# Nanobody mutations against a Streptomyces DUF4241 protein

The target is a DUF4241 domain-containing protein from Streptomyces: MAPRARGGIRTREYGMVWAGHPRLTAGPRMTAYLHSVFVPGTRLGPVYDLSGDVTVTELIHAATIRVPSGRLGVGTPWPDESFAAGPAEERPDGEWWELAERIPPGAYRVETAWTSAPFEYLGETLDLRDCSGTRLIVRDEPVVGWEMALGVGERVEDVPQGLEPGVYLEAGPGCFADAAHRRTLTRLFRKAREETAARPGESVERSTEALPDGNELVRDDTAGADLMTVAVGDGTMVSWLGRTAGGELAAVVVAPDVPMLSERARIAPTD

The starting nanobody, numbered sequentially along its chain, is: QVQLVESGGGLVQPGRSLRLSCAASGYLYDFRVLAWYRQAPGKQRELVASIVGPDITIYADSVKGRFTISRDNGKNTVYLQMNSLKPEDTAVYYCNVDDNDYWGQGTQVTVSS

The predicted pose of the binder on its target:
Amino acid sequence: MAPRARGGIRTREYGMVWAGHPRLTAGPRMTAYLHSVFVPGTRLGPVYDLSGDVTVTELIHAATIRVPSGRLGVGTPWPDESFAAGPAEERPDGEWWELAERIPPGAYRVETAWTSAPFEYLGETLDLRDCSGTRLIVRDEPVVGWEMALGVGERVEDVPQGLEPGVYLEAGPGCFADAAHRRTLTRLFRKAREETAARPGESVERSTEALPDGNELVRDDTAGADLMTVAVGDGTMVSWLGRTAGGELAAVVVAPDVPMLSERARIAPTD
Amino acid sequence: QVQLVESGGGLVQPGRSLRLSCAASGYLYDFRVLAWYRQAPGKQRELVASIVGPDITIYADSVKGRFTISRDNGKNTVYLQMNSLKPEDTAVYYCNVDDNDYWGQGTQVTVSS
Repeated sequence: MAPRARGGIRTREYGMVWAGHPRLTAGPRMTAYLHSVFVPGTRLGPVYDLSGDVTVTELIHAATIRVPSGRLGVGTPWPDESFAAGPAEERPDGEWWELAERIPPGAYRVETAWTSAPFEYLGETLDLRDCSGTRLIVRDEPVVGWEMALGVGERVEDVPQGLEPGVYLEAGPGCFADAAHRRTLTRLFRKAREETAARPGESVERSTEALPDGNELVRDDTAGADLMTVAVGDGTMVSWLGRTAGGELAAVVVAPDVPMLSERARIAPTD
Repeated sequence: QVQLVESGGGLVQPGRSLRLSCAASGYLYDFRVLAWYRQAPGKQRELVASIVGPDITIYADSVKGRFTISRDNGKNTVYLQMNSLKPEDTAVYYCNVDDNDYWGQGTQVTVSS
């Protein structure tokens, strides 16, 4: 590896700024979005047919999840309905679910960001709330850049031009989970759903835990591992890696961009 | 076009309960409004209950306190729990999302002694 020469500093360089792969690195607009979506008070702009701006109003500590393996899964809690980005035969397990990058074994704070916008319904102006992003915090350090995560066994060359790496979702939520315990965690999630379906109209104690933001938490206390649902839209669920100046992983984010919020309105732009 | 399939209706005596289900195509997160309507013979279709966004529920006065709308996002399903049923609740019940133009066949609820 050739050293970077700068002002006579050859072999003990410090203060290098992280530089991500060009095809994975967020551009200026996406970088601004990924930062601002987690800042209460931020105006994300107007959406056609709403009477005002979409504004970030709240950041909720939804859960602290245990990832004892250090292997983070970002996928679907529905094992029968998950898809890998790209053809299944080109992935190690035929499924994109686990991030290639490891995190230290441990427990991680997960936060969700929420927006508010005026919405006219039945002659009233309601305060329409929506989730604008989910963030798993690895290090409490400033993020200086973002890049799209790759899955286990995936290389940047495997990502076709114009496509994004990630899990393709058609139904239900996404999730953060300890990937080493995926089968048990997703089975527990499905079991809770089956228990509810078997007793329609009845109040039954669920095997999942409701979180302050409305998501669900599944705990495998034998393994000390967790799964938390993540609100996502239809399509490829991209995971964003937030990098410190030293290149260390500070955060993992799943967030729709502002155009996805506008597309929910299904109306022509106001400008 | 969104597809909607209602189920869970039937014939019940006054004071009993029923739970209606509605399966919708697409993700529930893509819809701002999830709603139940009903139509009695010779009457216009009327709103029974709706969910707006994640947590705002709205009920017709005639069903408030007796009916509960809810959803299961993992199954793309909207529910209507109907308790303390009365003969005037007799109708075909329909679900809808974002007031789309497509309506399912509905599910018949008949409350009779």

All structures and changes in binding here are computed and scored by a model, not measured experimentally.

## 1. Val52 to Leu

What happens when the starting design, our first incumbent, has Val52 in CDR2 mutated to Leu?

Result: The candidate is predicted to bind more weakly. Val52 nestles against target Phe119, Tyr121 and Leu126, whereas the Leu variant cannot be placed reliably. Both residues are hydrophobic, so shape is the likely issue: Leu branches farther from the backbone and may not fit.

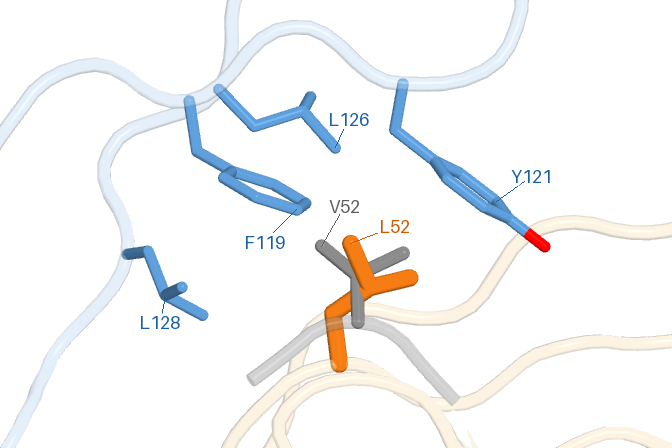
Val52 to Leu beside target Phe119, Tyr121, Leu126 and Leu128, with the old side chain gray, the new one orange and target residues blue. The close-ups each come from a single predicted structure, whose polar contacts are dashed; the text follows the consensus of the predictions, so the two can differ.

## 2. Tyr29 to Ile

How does the binder fare with Tyr29 in CDR1 changed to Ile?

Result: This mutation is predicted to be strongly deleterious. Tyr29 rests on target Ala231, and with Ile the binding arrangement becomes uncertain. A shorter, branched side chain may be unable to cover the surface that the flat ring reaches.

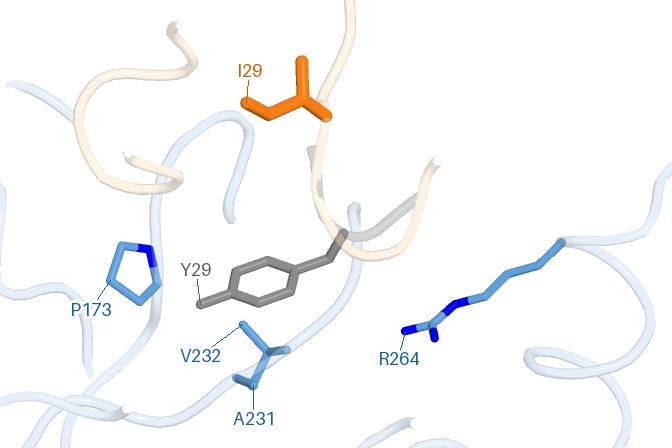
Tyr29 to Ile, overlaid on the earlier pose, with target Pro173, Ala231, Val232 and Arg264.

## 3. Ile58 to Ala

What is the effect of mutating Ile58 to Ala in CDR2?

Result: By the score, the candidate is far inferior. Ile58 lies against target Tyr121 and Leu122, and no dependable pose emerges with Ala. A lone methyl group probably leaves this hydrophobic patch poorly covered.

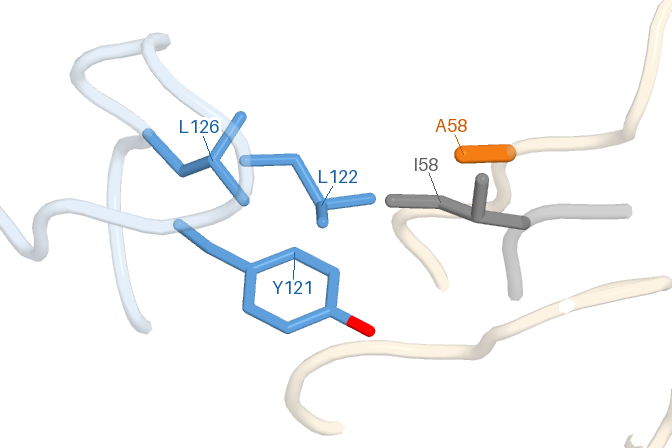
Ile58 to Ala with target Tyr121, Leu122 and Leu126.

## 4. Tyr27 to Leu and Asp55 to Ile

What follows from combining Tyr27 to Leu in CDR1 with Asp55 to Ile in CDR2?

Result: The model finds this candidate less likely to bind. In the incumbent, Tyr27 touches target Ala171 and Gly233, while Asp55 forms a salt bridge with target Arg129. The variant, whose position is unresolved, gives up both an aromatic ring and a complementary charge. Either loss could be responsible.

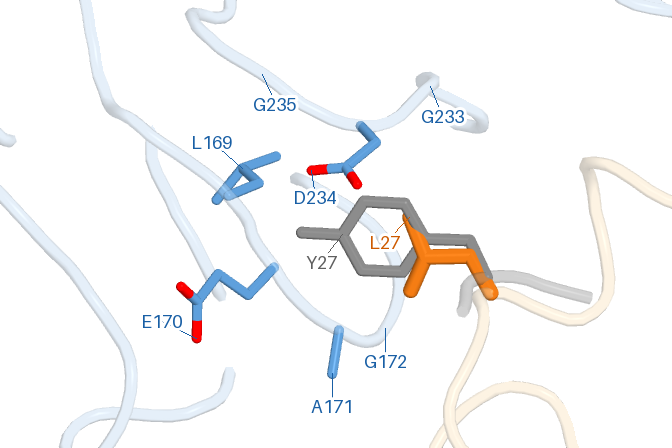
Tyr27 to Leu, overlaid on the earlier pose, near target Ala171, Gly172, Gly233 and Asp234.

## 5. Ile58 to Glu

How does a charge at binder position 58, from Ile58 to Glu, affect the design?

Result: Much weaker binding is predicted. The nonpolar contact with target Tyr121 and Leu122 gives way to an uncertain pose. Glu has more bulk than Ala, but its carboxylate is costly to remove from water. Together, the two candidates suggest that this position needs both size and hydrophobicity.

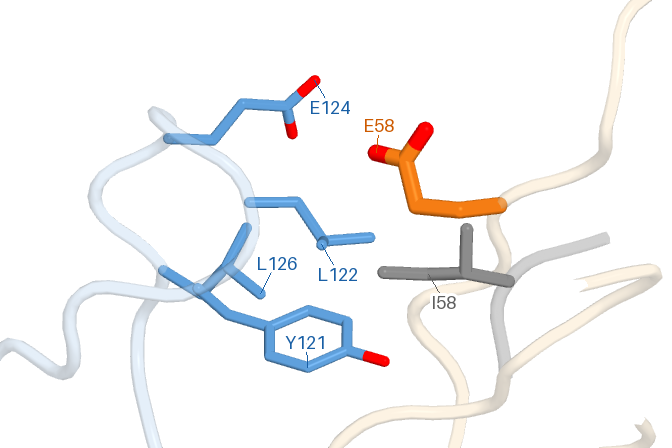
Ile58 to Glu with target Tyr121, Leu122, Glu124 and Leu126.

## 6. Arg32 to Ser and Pro54 to Gly

What happens with two smaller residues, Arg32 to Ser in CDR1 and Pro54 to Gly in CDR2?

Result: The pair is predicted to be highly deleterious. Arg32 lies across target Phe119 and Leu128, and Pro54 meets target Trp114 and Arg129. The model cannot settle on a placement for the variant. Ser offers little packing surface and Gly may loosen the loop, but their effects cannot be separated.

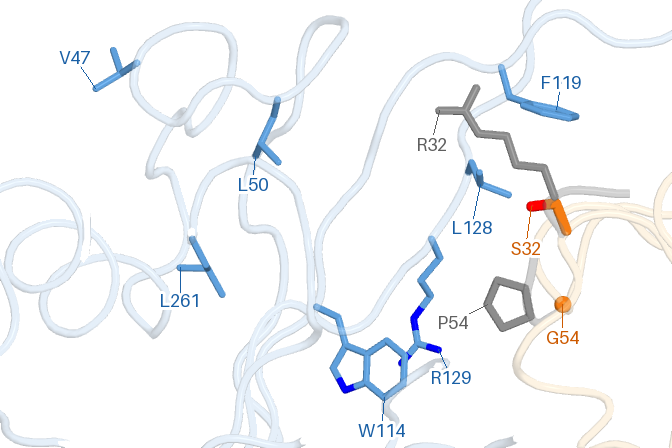
Arg32 to Ser and Pro54 to Gly near target Trp114, Phe119, Leu128 and Arg129.

## 7. Gly53 to Trp

What does Gly53 to Trp do in CDR2?

Result: The candidate is inferior by the score. Gly53 only grazes target Leu128 and Arg129, and the Trp variant has no well-defined pose. Sparse contact need not mean spare room: the indole may crowd the target, or the turn may rely on backbone angles that Gly adopts most easily.

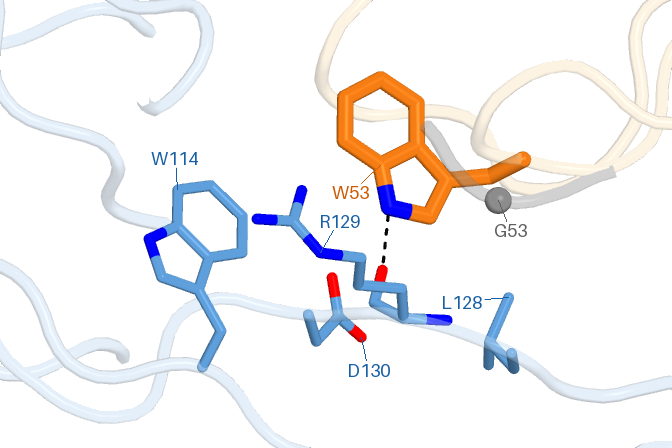
Gly53 to Trp with target Trp114, Leu128, Arg129 and Asp130.

## 8. Ser50 to Val

How does the design respond to Ser50 to Val in CDR2?

Result: Binding becomes less likely, by the model. Ser50 both touches target Tyr121 and hydrogen-bonds to it. Val has no hydroxyl to make that bond, which may explain why the variant lacks a reliable placement. Even a largely hydrophobic patch can call for a polar partner.

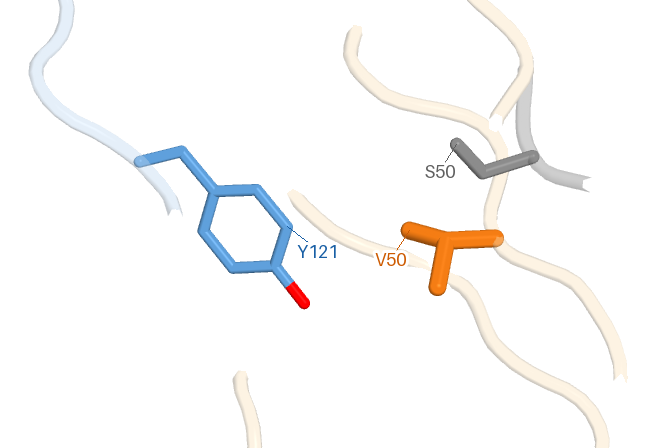
Ser50 to Val with target Tyr121.

## 9. Asp30 to Asn and Pro54 to Gln

What comes of pairing Asp30 to Asn in CDR1 with Pro54 to Gln in CDR2?

Result: The candidate is predicted to bind much more tightly and becomes the incumbent, carrying both mutations forward. Asp30 sits near the like charge of target Asp234, whereas neutral Asn30 just brushes target Ala171, Gly172 and Val232. Gln54 makes no lasting contact, giving up those of Pro54 with target Trp114 and Arg129.

Elsewhere, the binder's Asn73 gains a backbone hydrogen bond to target Arg193, its Lys75 bonds to the backbone of target Val204, and its Ile58 leaves target Leu122. Relief of charge repulsion is a plausible explanation, though neither mutation is tested alone.

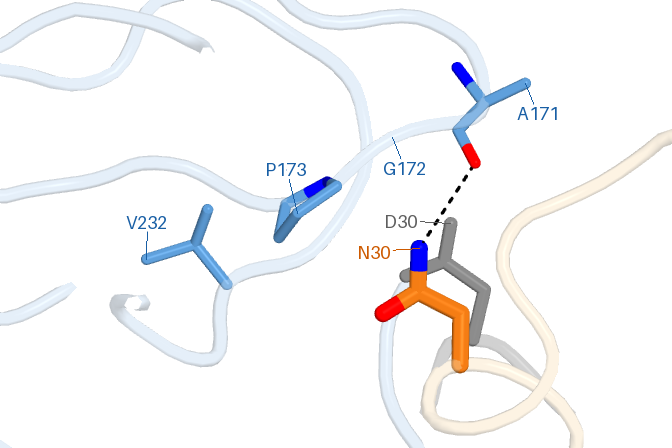
Asp30 to Asn, with the old binder overlaid on the new pose, near target Ala171, Gly172, Pro173 and Val232.

## 10. Asn30 to Ile and Ile56 to Tyr

How does the new incumbent fare with Asn30 to Ile in CDR1 and Ile56 to Tyr in CDR2?

Result: This candidate is far less likely to bind, by the model. Asn30 lightly touches the target's Ala171 and Gly172 loop, and Ile56 sits against target Leu126. The variant's orientation is unclear. Ile may suit the exposed loop backbone poorly, or Tyr may be too bulky beside target Leu126.

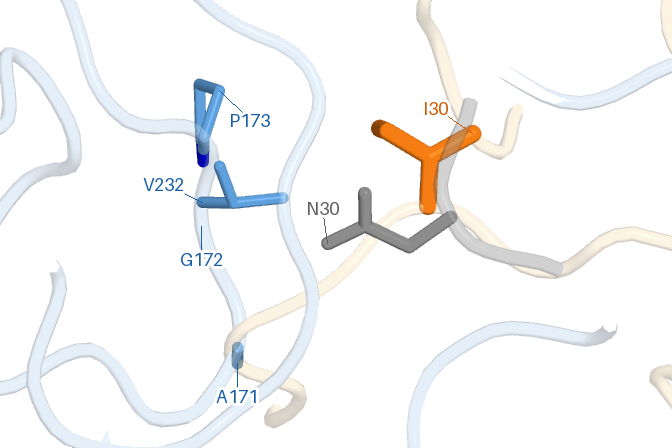
Asn30 to Ile, overlaid on the earlier pose, with target Ala171, Gly172, Pro173 and Val232.

## 11. Phe31 to Tyr, Gln54 to Pro and Asp99 to Glu

What is the joint effect of Phe31 to Tyr in CDR1, Gln54 to Pro in CDR2 and Asp99 to Glu in CDR3?

Result: The combination is predicted to be beneficial, and all three mutations enter the incumbent. None of the replaced residues holds a steady target contact, and neither does Tyr31. The restored Pro54, however, meets target Arg129, and Glu99, one carbon longer than Asp, reaches target Tyr121.

In CDR1, Tyr29 and Asn30 gain hydrogen bonds to the backbones of target Asp213 and Gly172, respectively. No single mutation can be credited, but the gain evidently does not require Gln54.

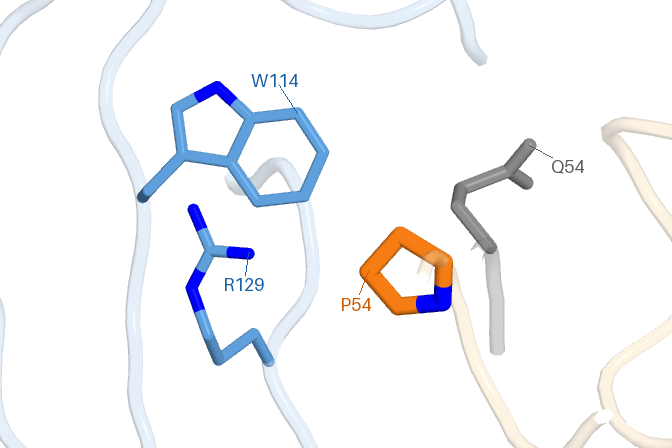
Gln54 to Pro with target Trp114 and Arg129.

## 12. Tyr27 to Phe, Tyr29 to Glu and Val52 to Ile

What happens when Tyr27 to Phe and Tyr29 to Glu in CDR1 accompany Val52 to Ile in CDR2?

Result: The score rates this candidate far inferior to the incumbent. Phe27 keeps the packing on target Trp78, Gly172 and Pro173 and adds contacts including target Phe189 and Arg193, but the backbone hydrogen bond with target Ala171 disappears. Ile52 touches the same residues as Val52.

Glu29 forms a salt bridge with target Arg193, yet lies near negatively charged target Glu216. It also gives up the packing of Tyr29 on target Gly214 and Ala231 and its bond to target Asp213. Binder Asn30 and Asn76 lose contacts with target Gly172 and Arg193, respectively. Losing Tyr29 is a reasonable suspect, given the earlier Ile result, though the other mutations may contribute.

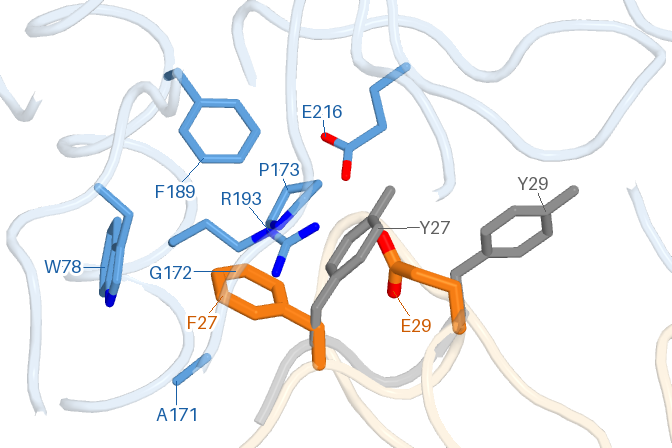
Tyr27 to Phe and Tyr29 to Glu near target Trp78, Ala171, Pro173, Phe189, Arg193 and Glu216.

## 13. Arg32 to Asn

What does Arg32 to Asn in CDR1 do on its own?

Result: Tighter binding is predicted, and this candidate becomes the incumbent. Asn32 keeps the packing on target Phe119 and Leu128 but loses the salt bridge Arg32 makes to target Asp130 and its hydrogen bond to the backbone of target Met260. Binder Ile58 regains target Leu122, while binder Asn73 loses its bond to target Arg193.

The contacts do not fully explain the gain. Perhaps a compact, neutral side chain lets the binder settle more closely onto the hydrophobic patch.

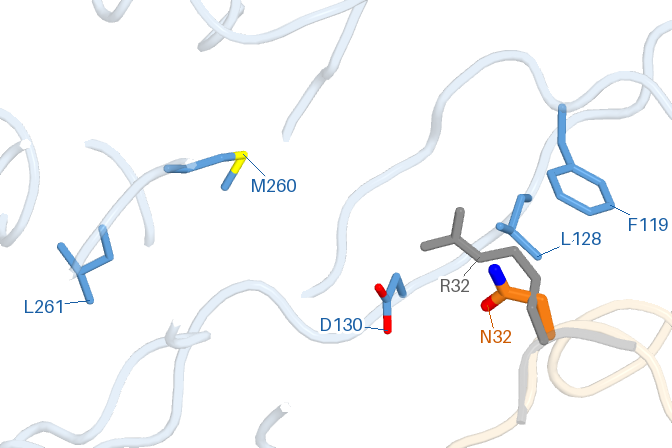
Arg32 to Asn with target Phe119, Leu128, Asp130, Met260 and Leu261.

## 14. Gly53 to Asn, Asp55 to Ile and Ile58 to Thr

How does CDR2 respond to Gly53 to Asn, Asp55 to Ile and Ile58 to Thr together?

Result: The candidate is predicted to bind far more weakly. In the incumbent, Gly53 skims target Leu128, Asp55 pairs with target Arg129, and Ile58 covers target Tyr121 and Leu122. No convincing pose remains. An altered turn, a missing charge and a smaller, more polar residue at 58 could each contribute.

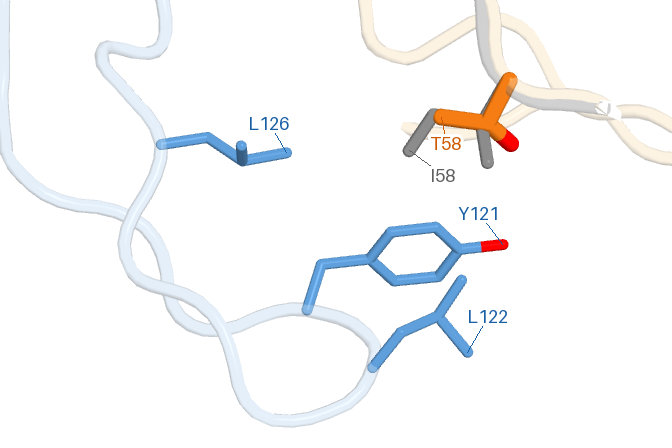
Ile58 to Thr, overlaid on the earlier pose, with target Tyr121, Leu122 and Leu126.

## 15. Ser50 to Asp and Pro54 to Phe

What follows from Ser50 to Asp and Pro54 to Phe, both in CDR2?

Result: By the model, binding is much less likely. Ser50 hydrogen-bonds to target Tyr121 and Pro54 leans on target Arg129, but the variant cannot be positioned with confidence. Asp may bury a charge, or Phe may crowd the loop. The earlier Gln54 design shows that Pro is not indispensable, so its absence alone is an unlikely explanation.

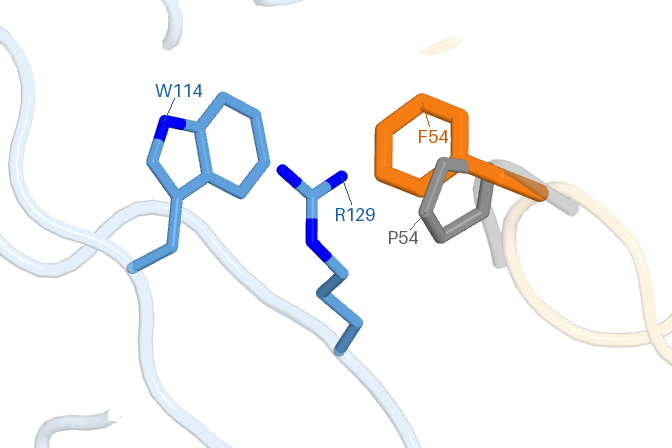
Pro54 to Phe with target Trp114 and Arg129.

## The final design and what the target wants

Candidate 13 is the best overall, far superior to the start by the score and with a confidently predicted interface. It carries Asp30 to Asn, Phe31 to Tyr, Arg32 to Asn and Asp99 to Glu, with Pro54 restored.

Its sequence is: QVQLVESGGGLVQPGRSLRLSCAASGYLYNYNVLAWYRQAPGKQRELVASIVGPDITIYADSVKGRFTISRDNGKNTVYLQMNSLKPEDTAVYYCNVDENDYWGQGTQVTVSS

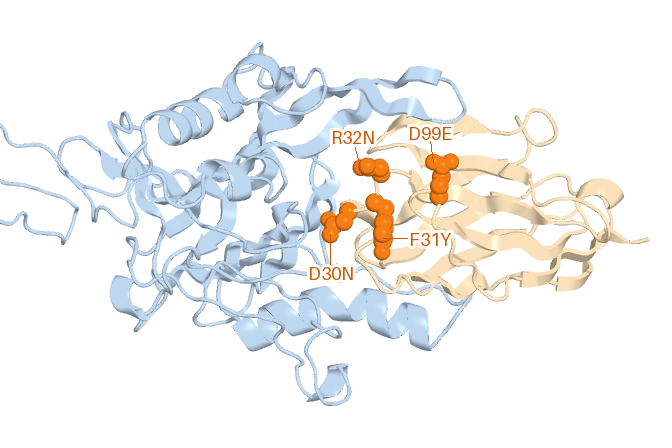
The final complex, with the target pale blue, the binder pale orange and side chains that differ from the start shown as orange spheres.

The predictions favor close-fitting cover for the target patch of Phe119, Tyr121, Leu122, Leu126 and Leu128. The binder supplies hydrophobic Val33, Leu47, Val52, Ile56 and Ile58, with compact, neutral Asn32 and the longer Glu99 alongside. Ser50 offers a small hydroxyl partner to target Tyr121, Gly53 keeps the turn free of bulk, and Pro54 and acidic Asp55 meet target Arg129.

In CDR1, the favored design has aromatic Tyr27 against target Trp78, Gly172 and Pro173, and Tyr29 against target Trp114, Gly214 and Ala231. Position 30 appears to suit a neutral, polar residue. Framework residues extend the interface, though no candidate varies them: Asp72 pairs with target Arg206, Asn73 and Lys75 bond to the target's backbone, and Asn76 rests on target Trp78 and Arg193.

The predictions most directly argue against Ile at binder position 29, Val at 50, Leu at 52, Trp at 53, and Ala or Glu at 58. Combined mutations also suggest avoiding negative charge at 29 and 30 and keeping the charge at 55.